Fitting a minibinder to a YdhG-like protein

How does a small protein grip a surface that is partly oily and partly charged? This site on a bacterial YdhG-like domain-containing protein mixes aromatic rings and methionine with arginine, lysine and glutamate, and covering the nonpolar groups risks stripping water from the charged ones. The binder has 73 residues and meets the site mainly through its second helix. All structures and changes in binding described here are computed, not measured.

Target sequence: MADAKKAATADGGESYEGFTEAEIAAMKDRAKEIKKTRRGGQKTDPVAELLEKIAEMPESDRTIAGRLHTLITEAAPELSPRLWYGMPAYAAGAKNGKGGKIVCFVQAADKFGSRYLTLGFNDAAHLDDGTMWPTAFALTDLTPAHEKTVTELVKKAMS

Starting binder: GVERLYRRVMRLYARAVRKVARDPKFEKQLERGLKLFIQVEWAVNIVRNYTERRVARLLRRAERIFRRLLRQN

Co-folded model of the target and the binder:
């Protein structure tokens, strides 16, 4: 355990100091994702990879994440789905599957040992509404009323 | 603020990527700097509770690595 943490301490600059094992694993996923998109990386379909990741989730996460994927892609077809830290994420302004900014992402409960799945919205989401607006939701279920709310928020995030 | 530093490090990273594309012997050095940048991205975008001081420290360390990489022949 912790060999990666131990190996990084002497050099300081490569340390994962202050992060949990699950966070470090997510950061390693991110490093692999970035390497894939840097010149001559793997030619895998990002949407297929995202859907495969959802299919691998425990049933409760898989059901919610799968439904969120459908809602998000239907509400904002211009978003480019891809993995981000090993999580389903949706980027605006990507060109040829590259670049852009993550507008929202789905953090499975199981991934970090949480009581709930998180639908998060990043700074690129145009959700500004006066002086207060949502930046994330905790979900343990996804009701039809919640689906309508998500659809409206995703459409607004793109406005 | 850390926003200006973040943009500067991002530009240095882009330059370092282009250099590594031409000369792969620097790949490991690029990965060391990228590791720090990834920690910043996580802290700022997902955790949203890390101090500006900690984020700036990680960014300055990444900056140093990328500048050294760019100076080497």
């Amino acid at each position: 355990m912790a060999d990666a943490k131990k190996a990084a301490t002497a050099d300081g600059g490569e340390s994962y100091e202050g992060f949990t094992e699950a966070e470090i694993a997510a950061m390693k996923d991110r490093a692999k994702e970035i390497k894939k998109t840097r010149r001559g990386g793997q030619k895998t379909d990002p949407v297929a990879e995202l859907l495969e990741k959802i299919a691998e989730m425990p049933e409760s996460d898989r059901t919610i994440a799968g439904r969120l994927h459908t809602l998000i892609t239907e509400a904002a077809p211009e978003l480019s789905p891809r993995l981000w830290y090993g999580m389903p994420a949706y980027a605006a302004g990507a060109k040829n599957g590259k670049g852009g900014k993550i507008v929202c992402f789905v953090q499975a409960a199981d991934k970090f040992g949480s009581r709930y799945l998180t639908l998060g919205f990043n700074d690129a989401a145009h959700l500004d509404d006066g002086t207060m607006w949502p930046t994330a939701f905790a979900l343990t279920d996804l009701t039809p009323a919640h689906e309508k709310t998500v659809t409206e928020l995703v459409k607004k995030a793109m406005s | 603020g850390v926003e200006r530093l973040y943009r500067r490090v991002m530009r240095l990273y882009a330059r370092a990527v282009r250099k590594v594309a031409r000369d792969p012997k620097f790949e490991k050095q690029l990965e060391r700097g990228l590791k720090l940048f990834i920690q910043v991205e996580w802290a700022v975008n997902i955790v949203r509770n890390y101090t500006e001081r900690r984020v700036a420290r990680l960014l300055r360390r990444a900056e140093r690595i990328f500048r050294r990489l760019l100076r080497q022949n």

Each mutant is made from, and compared with, the best binder so far, called the incumbent. Mutations are always in the binder.

1. Q: Should tryptophan in place of Ile38 go into the affinity-maturation round? A: No; it is predicted to undermine binding severely. Ile38, on helix 2, nestles among the target's Met27, Arg30, Ala31, Ile34 and Tyr85, and its backbone hydrogen-bonds to that tyrosine. With tryptophan, the binder cannot be placed reliably, probably because the double ring is too large for this space.

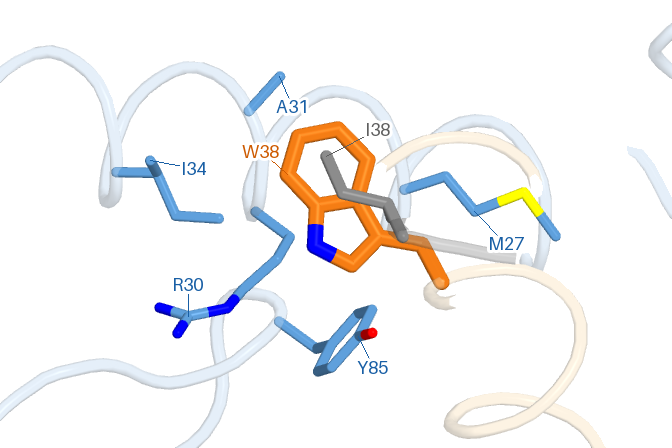
Tryptophan (orange) in place of Ile38 (gray), with target Met27, Arg30, Ala31, Ile34 and Tyr85 in blue. The close-ups each come from a single predicted structure, whose polar contacts are dashed; the discussion ignores those that don't recur across predictions.

2. Q: Briefly, what does leucine in place of Ala43 do to binding? A: It improves predicted binding greatly. Ala43, on helix 2, makes no lasting contact with the target, whereas leucine reaches the target's Phe19. The longer nonpolar side chain presumably shields more of that ring from water. This mutant becomes the incumbent.

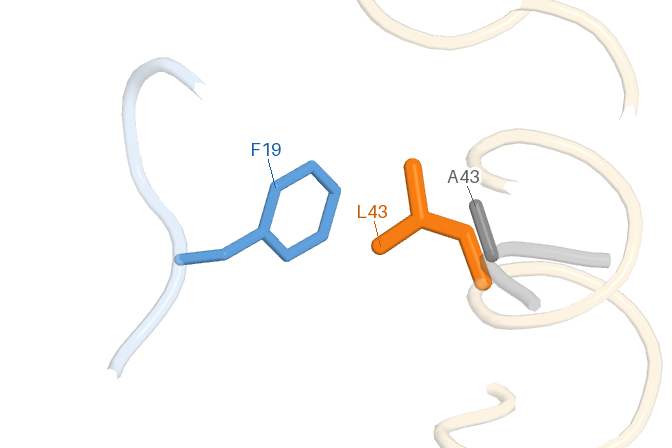
Leucine in place of Ala43, with target Phe19.

3. Q: I'm worried lysine in place of Glu27 might wreck binding. Should I be? A: No, predicted binding hardly moves. Glu27, on helix 2, forms a salt bridge with target Arg38. Lysine gives that up and brings a positive charge near target Arg39. Both changes look unfavorable, so the contacts do not explain the tie, though water may screen these charges. Glu27 stays.

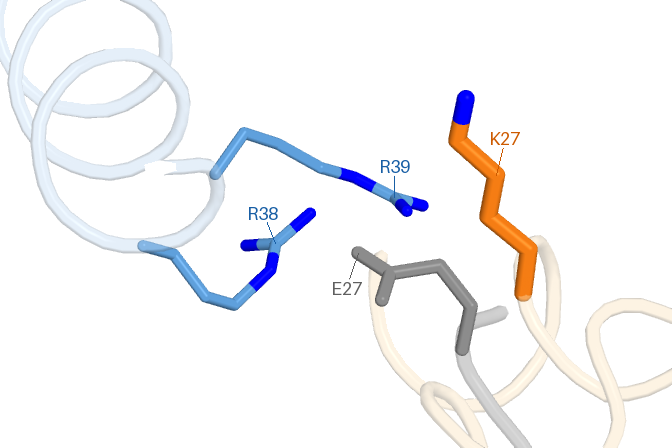
Lysine in place of Glu27, with target Arg38 and Arg39.

4. Q: Is the mutant with alanine in place of Trp42 better, worse or a tie? A: Far worse, by prediction. Trp42, on helix 2, lies against the target's Phe19, Glu23, Ala26, Met27, Tyr85 and Phe112, hydrogen-bonding to Glu23 through its side chain and to Tyr85 through its backbone. The alanine mutant yields no dependable complex, suggesting that a methyl group leaves a central pocket unfilled.

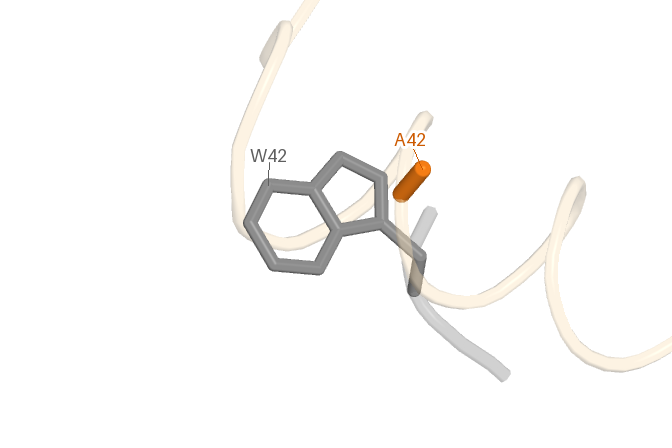
Alanine in place of Trp42, with the old binder laid onto the new pose and no target residue near enough to draw.

5. Q: With tyrosine in place of Glu27, is binding increased, decreased or unchanged? A: Essentially unchanged, as computed. The salt bridge to target Arg38 gives way to glancing contact with that residue and target Lys35. Elsewhere, binder Ile46 reaches target Met87, while binder Gln39 loses its hydrogen bond to the backbone of target Ser15. Again the bridge seems dispensable, and the incumbent stands.

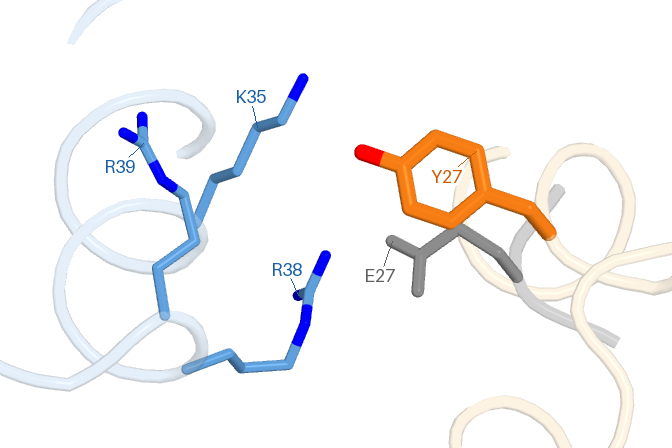
Tyrosine in place of Glu27, with target Lys35, Arg38 and Arg39.

6. Q: Glutamine in place of Glu27 would impair recognition of the target. True? A: Not true; recognition is expected to stay about steady. The neutral amide replaces the salt bridge to target Arg38 with a hydrogen bond, and binder Arg61 gains a salt bridge to target Glu14. Position 27 appears to accept acidic, basic, aromatic and neutral polar side chains alike. Glutamate is kept.

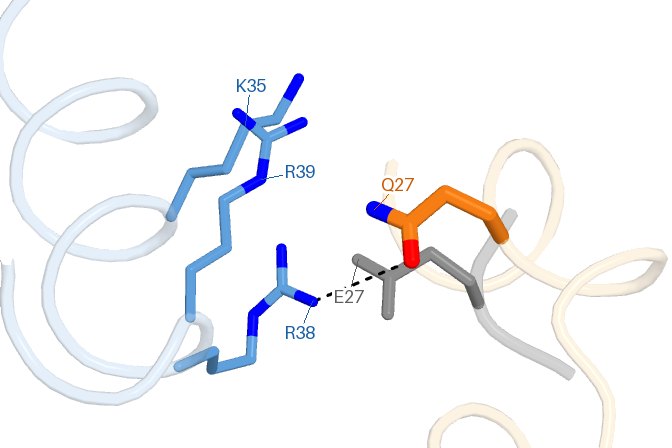
Glutamine in place of Glu27, with target Lys35, Arg38 and Arg39.

7. Q: Should asparagine in place of Arg32 and phenylalanine in place of Arg48 go into the affinity-maturation round? A: Optional; predicted binding is much the same. Position 32, on helix 2, shifts its contact from target Glu14 to Gly13. Arg48, in a loop, hydrogen-bonds to the target's Phe121 backbone, Asn122 and Thr135, whereas phenylalanine finds no stable partner. Those bonds may be worth little more than bonds to water, though the mutations could also offset each other. Neither is carried forward.

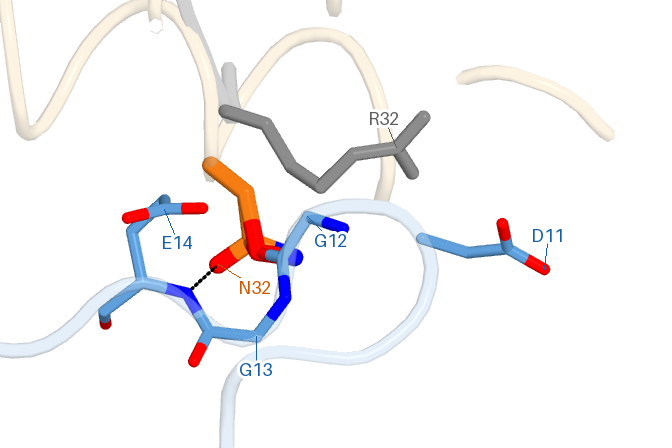
Asparagine in place of Arg32, with target Asp11, Gly12, Gly13 and Glu14.

8. Q: In brief, how does glutamate in place of Trp42 affect binding? A: It impairs predicted binding badly, leaving the binder's position uncertain. Tryptophan covers a largely nonpolar pocket and donates a hydrogen bond to target Glu23. Glutamate is suited to neither job and would probably repel that acid. As with alanine, losing the ring is a likely cause.

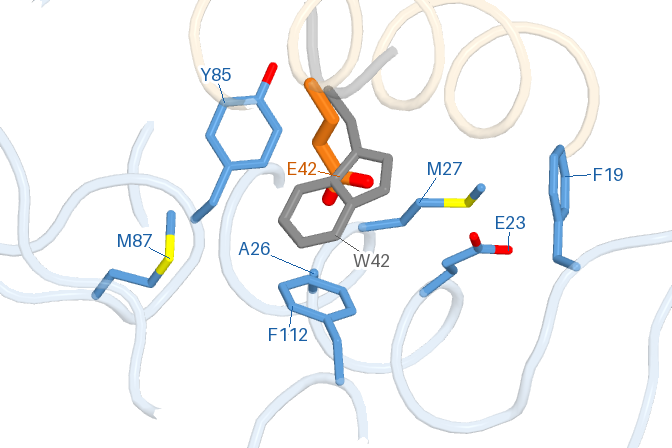
Glutamate in place of Trp42, with target residues including Phe19, Glu23, Met27, Tyr85 and Phe112.

9. Q: Should I worry that phenylalanine in place of Glu41 might wreck binding? A: Yes, binding is predicted to worsen sharply. Glu41, on helix 2, pairs with target Arg30, rests against target Trp84 and Tyr85, and hydrogen-bonds to the tyrosine. No trustworthy arrangement emerges with phenylalanine. Its ring cannot make those polar bonds and may also crowd the site; this mutant cannot separate the two effects.

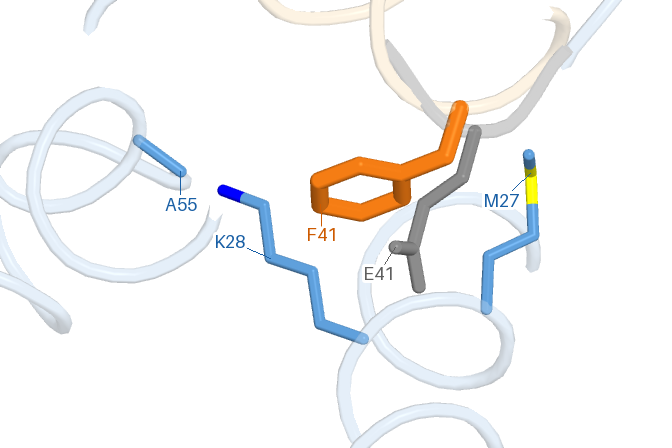
Phenylalanine in place of Glu41, with the old binder laid onto the new pose and target Met27, Lys28 and Ala55 drawn.

10. Q: Which tag fits leucine in place of Ile38: better, worse or tie? A: A predicted tie. Leucine still meets target Arg30 and Ala31 but lets go of Met27, Ile34 and Tyr85. Binder Trp42 gains contact with target Met87 and loses its backbone hydrogen bond to target Tyr85. Binder Glu41 loses its salt bridge to target Arg30 and its contact with target Trp84, so neither seems essential. A nonpolar side chain of isoleucine's size apparently suffices, but Ile38 stays.

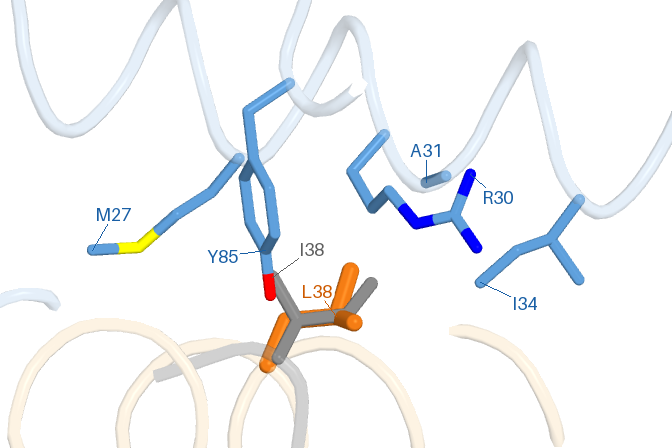
Leucine in place of Ile38, with target Met27, Arg30, Ala31, Ile34 and Tyr85.

11. Q: Does alanine in place of the binder's Lys35 leave binding increased, decreased or unchanged? A: Increased, in the prediction. This helix 2 lysine lies along target Glu14 and Tyr16 and hydrogen-bonds to the Glu14 backbone. Alanine only grazes target Tyr16, while binder Ile46 gains contact with target Met87. Perhaps confining a long, charged side chain costs more than its contacts repay, or its removal lets the helix settle. The new incumbent carries Ala35 and Leu43.

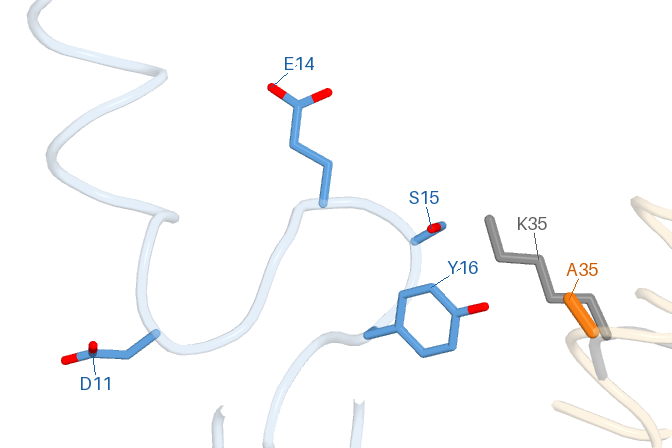
Alanine in place of binder Lys35, with target Asp11, Glu14, Ser15 and Tyr16.

12. Q: Aspartate in place of Leu43, with leucine in place of Val47, would impair recognition. True? A: True; predicted recognition is far poorer. In the incumbent, Leu43 covers target Phe19 and Val47, late in helix 2, just brushes target Glu23. The mutant has no convincing docked position. Setting a charge against the aromatic ring is the likelier culprit, but neither mutation is tested alone.

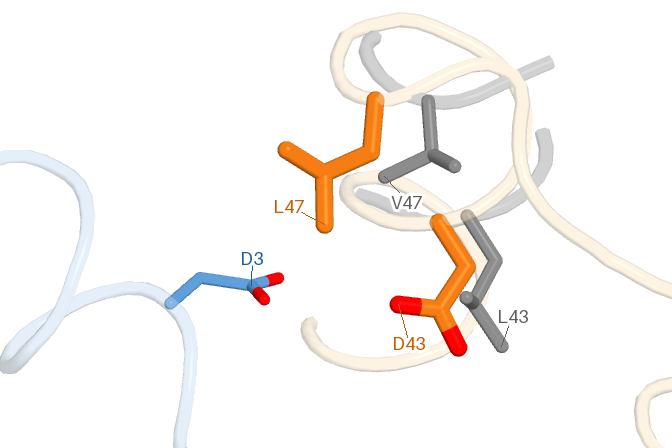
Aspartate in place of Leu43 and leucine in place of Val47, with the old binder laid onto the new pose and target Asp3 drawn.

13. Q: Does tyrosine in place of Trp42 belong in the affinity-maturation round? A: It is optional; modelled binding is about equal. Tyrosine keeps the contacts with target Phe19, Glu23, Met27, Tyr85 and Phe112, hydrogen bonds included, and misses only Ala26. Set beside alanine and glutamate, this suggests that the pocket suits an aromatic ring bearing a hydrogen-bond donor. The incumbent keeps Trp42.

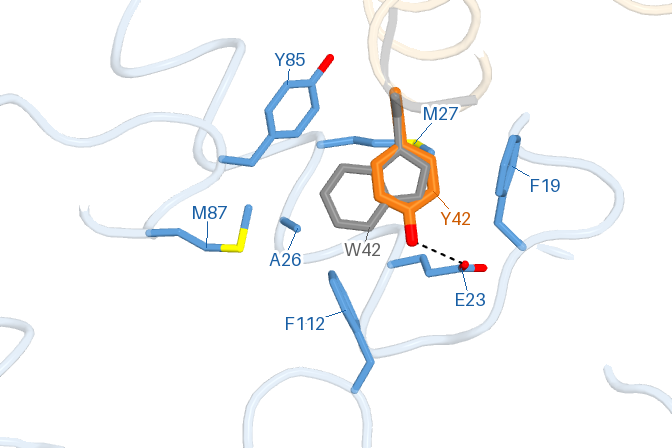
Tyrosine in place of Trp42, with target residues including Phe19, Glu23, Met27, Tyr85 and Phe112.

14. Q: Briefly, what do glutamate in place of Leu34 and arginine in place of Val47 do to binding? A: Together they are predicted to improve it. Binder position 34, on helix 2, trades nonpolar contact with target Ile34 for a salt bridge to target Arg38. Where valine only skims target Glu23, Arg47 forms a salt bridge with it, leans on target Phe19 and hydrogen-bonds to the backbone of target Gly18. Binder Glu27 and Glu31 add bridges to target Arg39 and Arg38 respectively, and binder Leu30 meets that same Arg38. Better charge matching plausibly helps, though neither mutation can be credited alone. Both enter the incumbent.

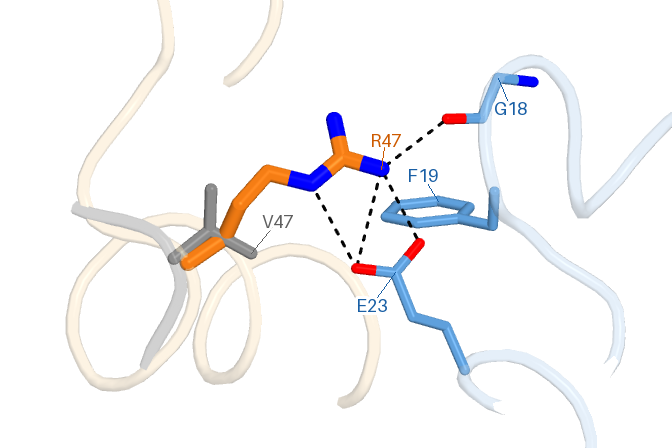
Arginine in place of Val47, with target Gly18, Phe19 and Glu23.

15. Q: I'm worried lysine in place of Arg47 might spoil binding. Should I be? A: No, it is expected to leave binding much as it is. Lysine retains the salt bridge to target Glu23 but loses the contacts with target Gly18 and Phe19. Arginine's extra contacts therefore seem to add little beyond what the shared positive charge offers. Arg47 remains.

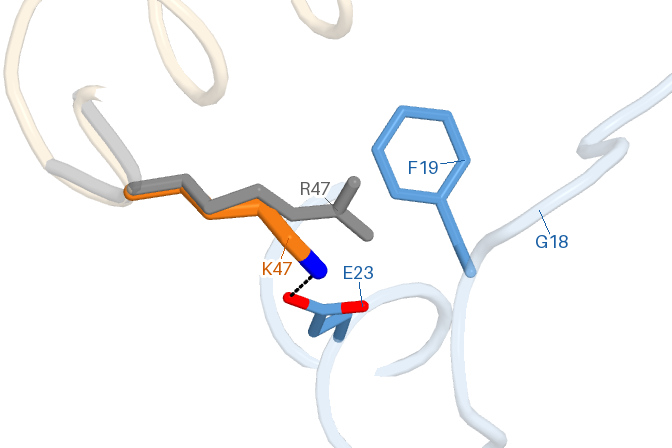
Lysine in place of Arg47, with target Gly18, Phe19 and Glu23.

16. Q: Better, worse or tie for leucine in place of Ala35 together with valine in place of Ile38? A: Worse, as predicted. Leu35 presses on target Tyr16, which alanine scarcely reaches, and binder Gln39 loses contact with that ring. Val38 keeps target Met27, Arg30 and Tyr85 but not Ala31 or Ile34. Binder Glu41 recovers contacts with target Arg30, Trp84 and Tyr85 that the incumbent lacks, without rescuing the result. Crowding at 35, underfilling at 38 or both may be responsible, and neither mutation is kept.

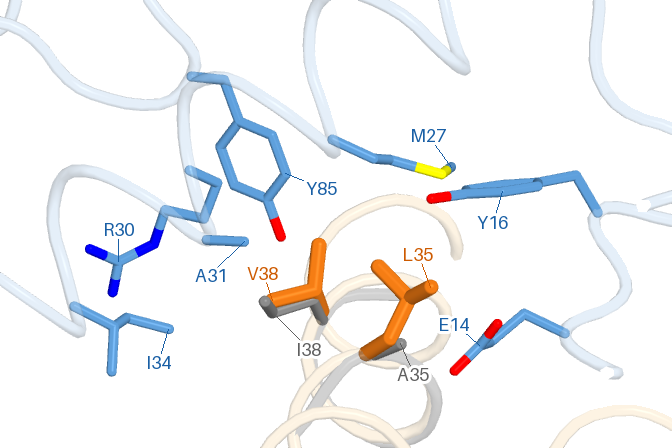
Leucine in place of Ala35 and valine in place of Ile38, with target residues including Tyr16, Met27, Ala31, Ile34 and Tyr85.

The best design overall is mutant 14, which differs from the start by Glu34, Ala35, Leu43 and Arg47. It is predicted to bind far better than the starting binder, and its interface is modelled with confidence.

Final binder: GVERLYRRVMRLYARAVRKVARDPKFEKQLERGEALFIQVEWLVNIRRNYTERRVARLLRRAERIFRRLLRQN

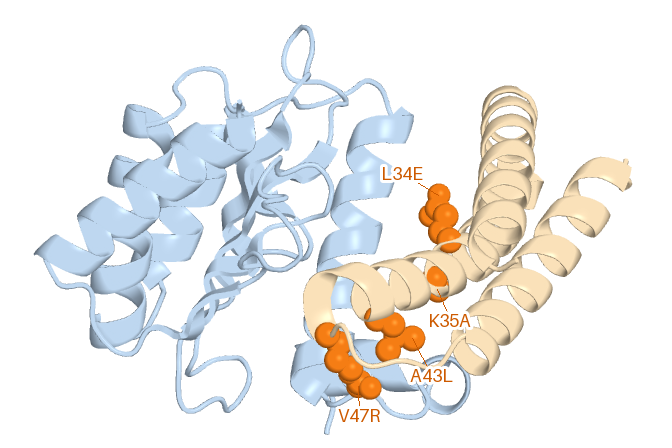
The whole final complex, with the target pale blue, the binder pale orange and side chains that differ from the start as orange spheres.

What does this target want from a binder? The predictions favor a helix with a closely fitted nonpolar center: tryptophan or tyrosine at binder position 42, isoleucine or leucine at 38, and leucine at 43 against target Phe19. They prefer small alanine to lysine at 35. On either side of this center they favor complementary charges, tested as a pair: glutamate at 34 facing target Arg38, and arginine at 47 facing target Glu23, where lysine serves about as well. Binder position 27 is permissive, and 32 and 48 tolerate the joint change tried.

The predictions argue against tryptophan at 38, removing the ring at 42, and phenylalanine at 41, even though Glu41 makes no steady target contact in the final model. They also disfavor aspartate at 43 combined with leucine at 47, and leucine at 35 combined with valine at 38.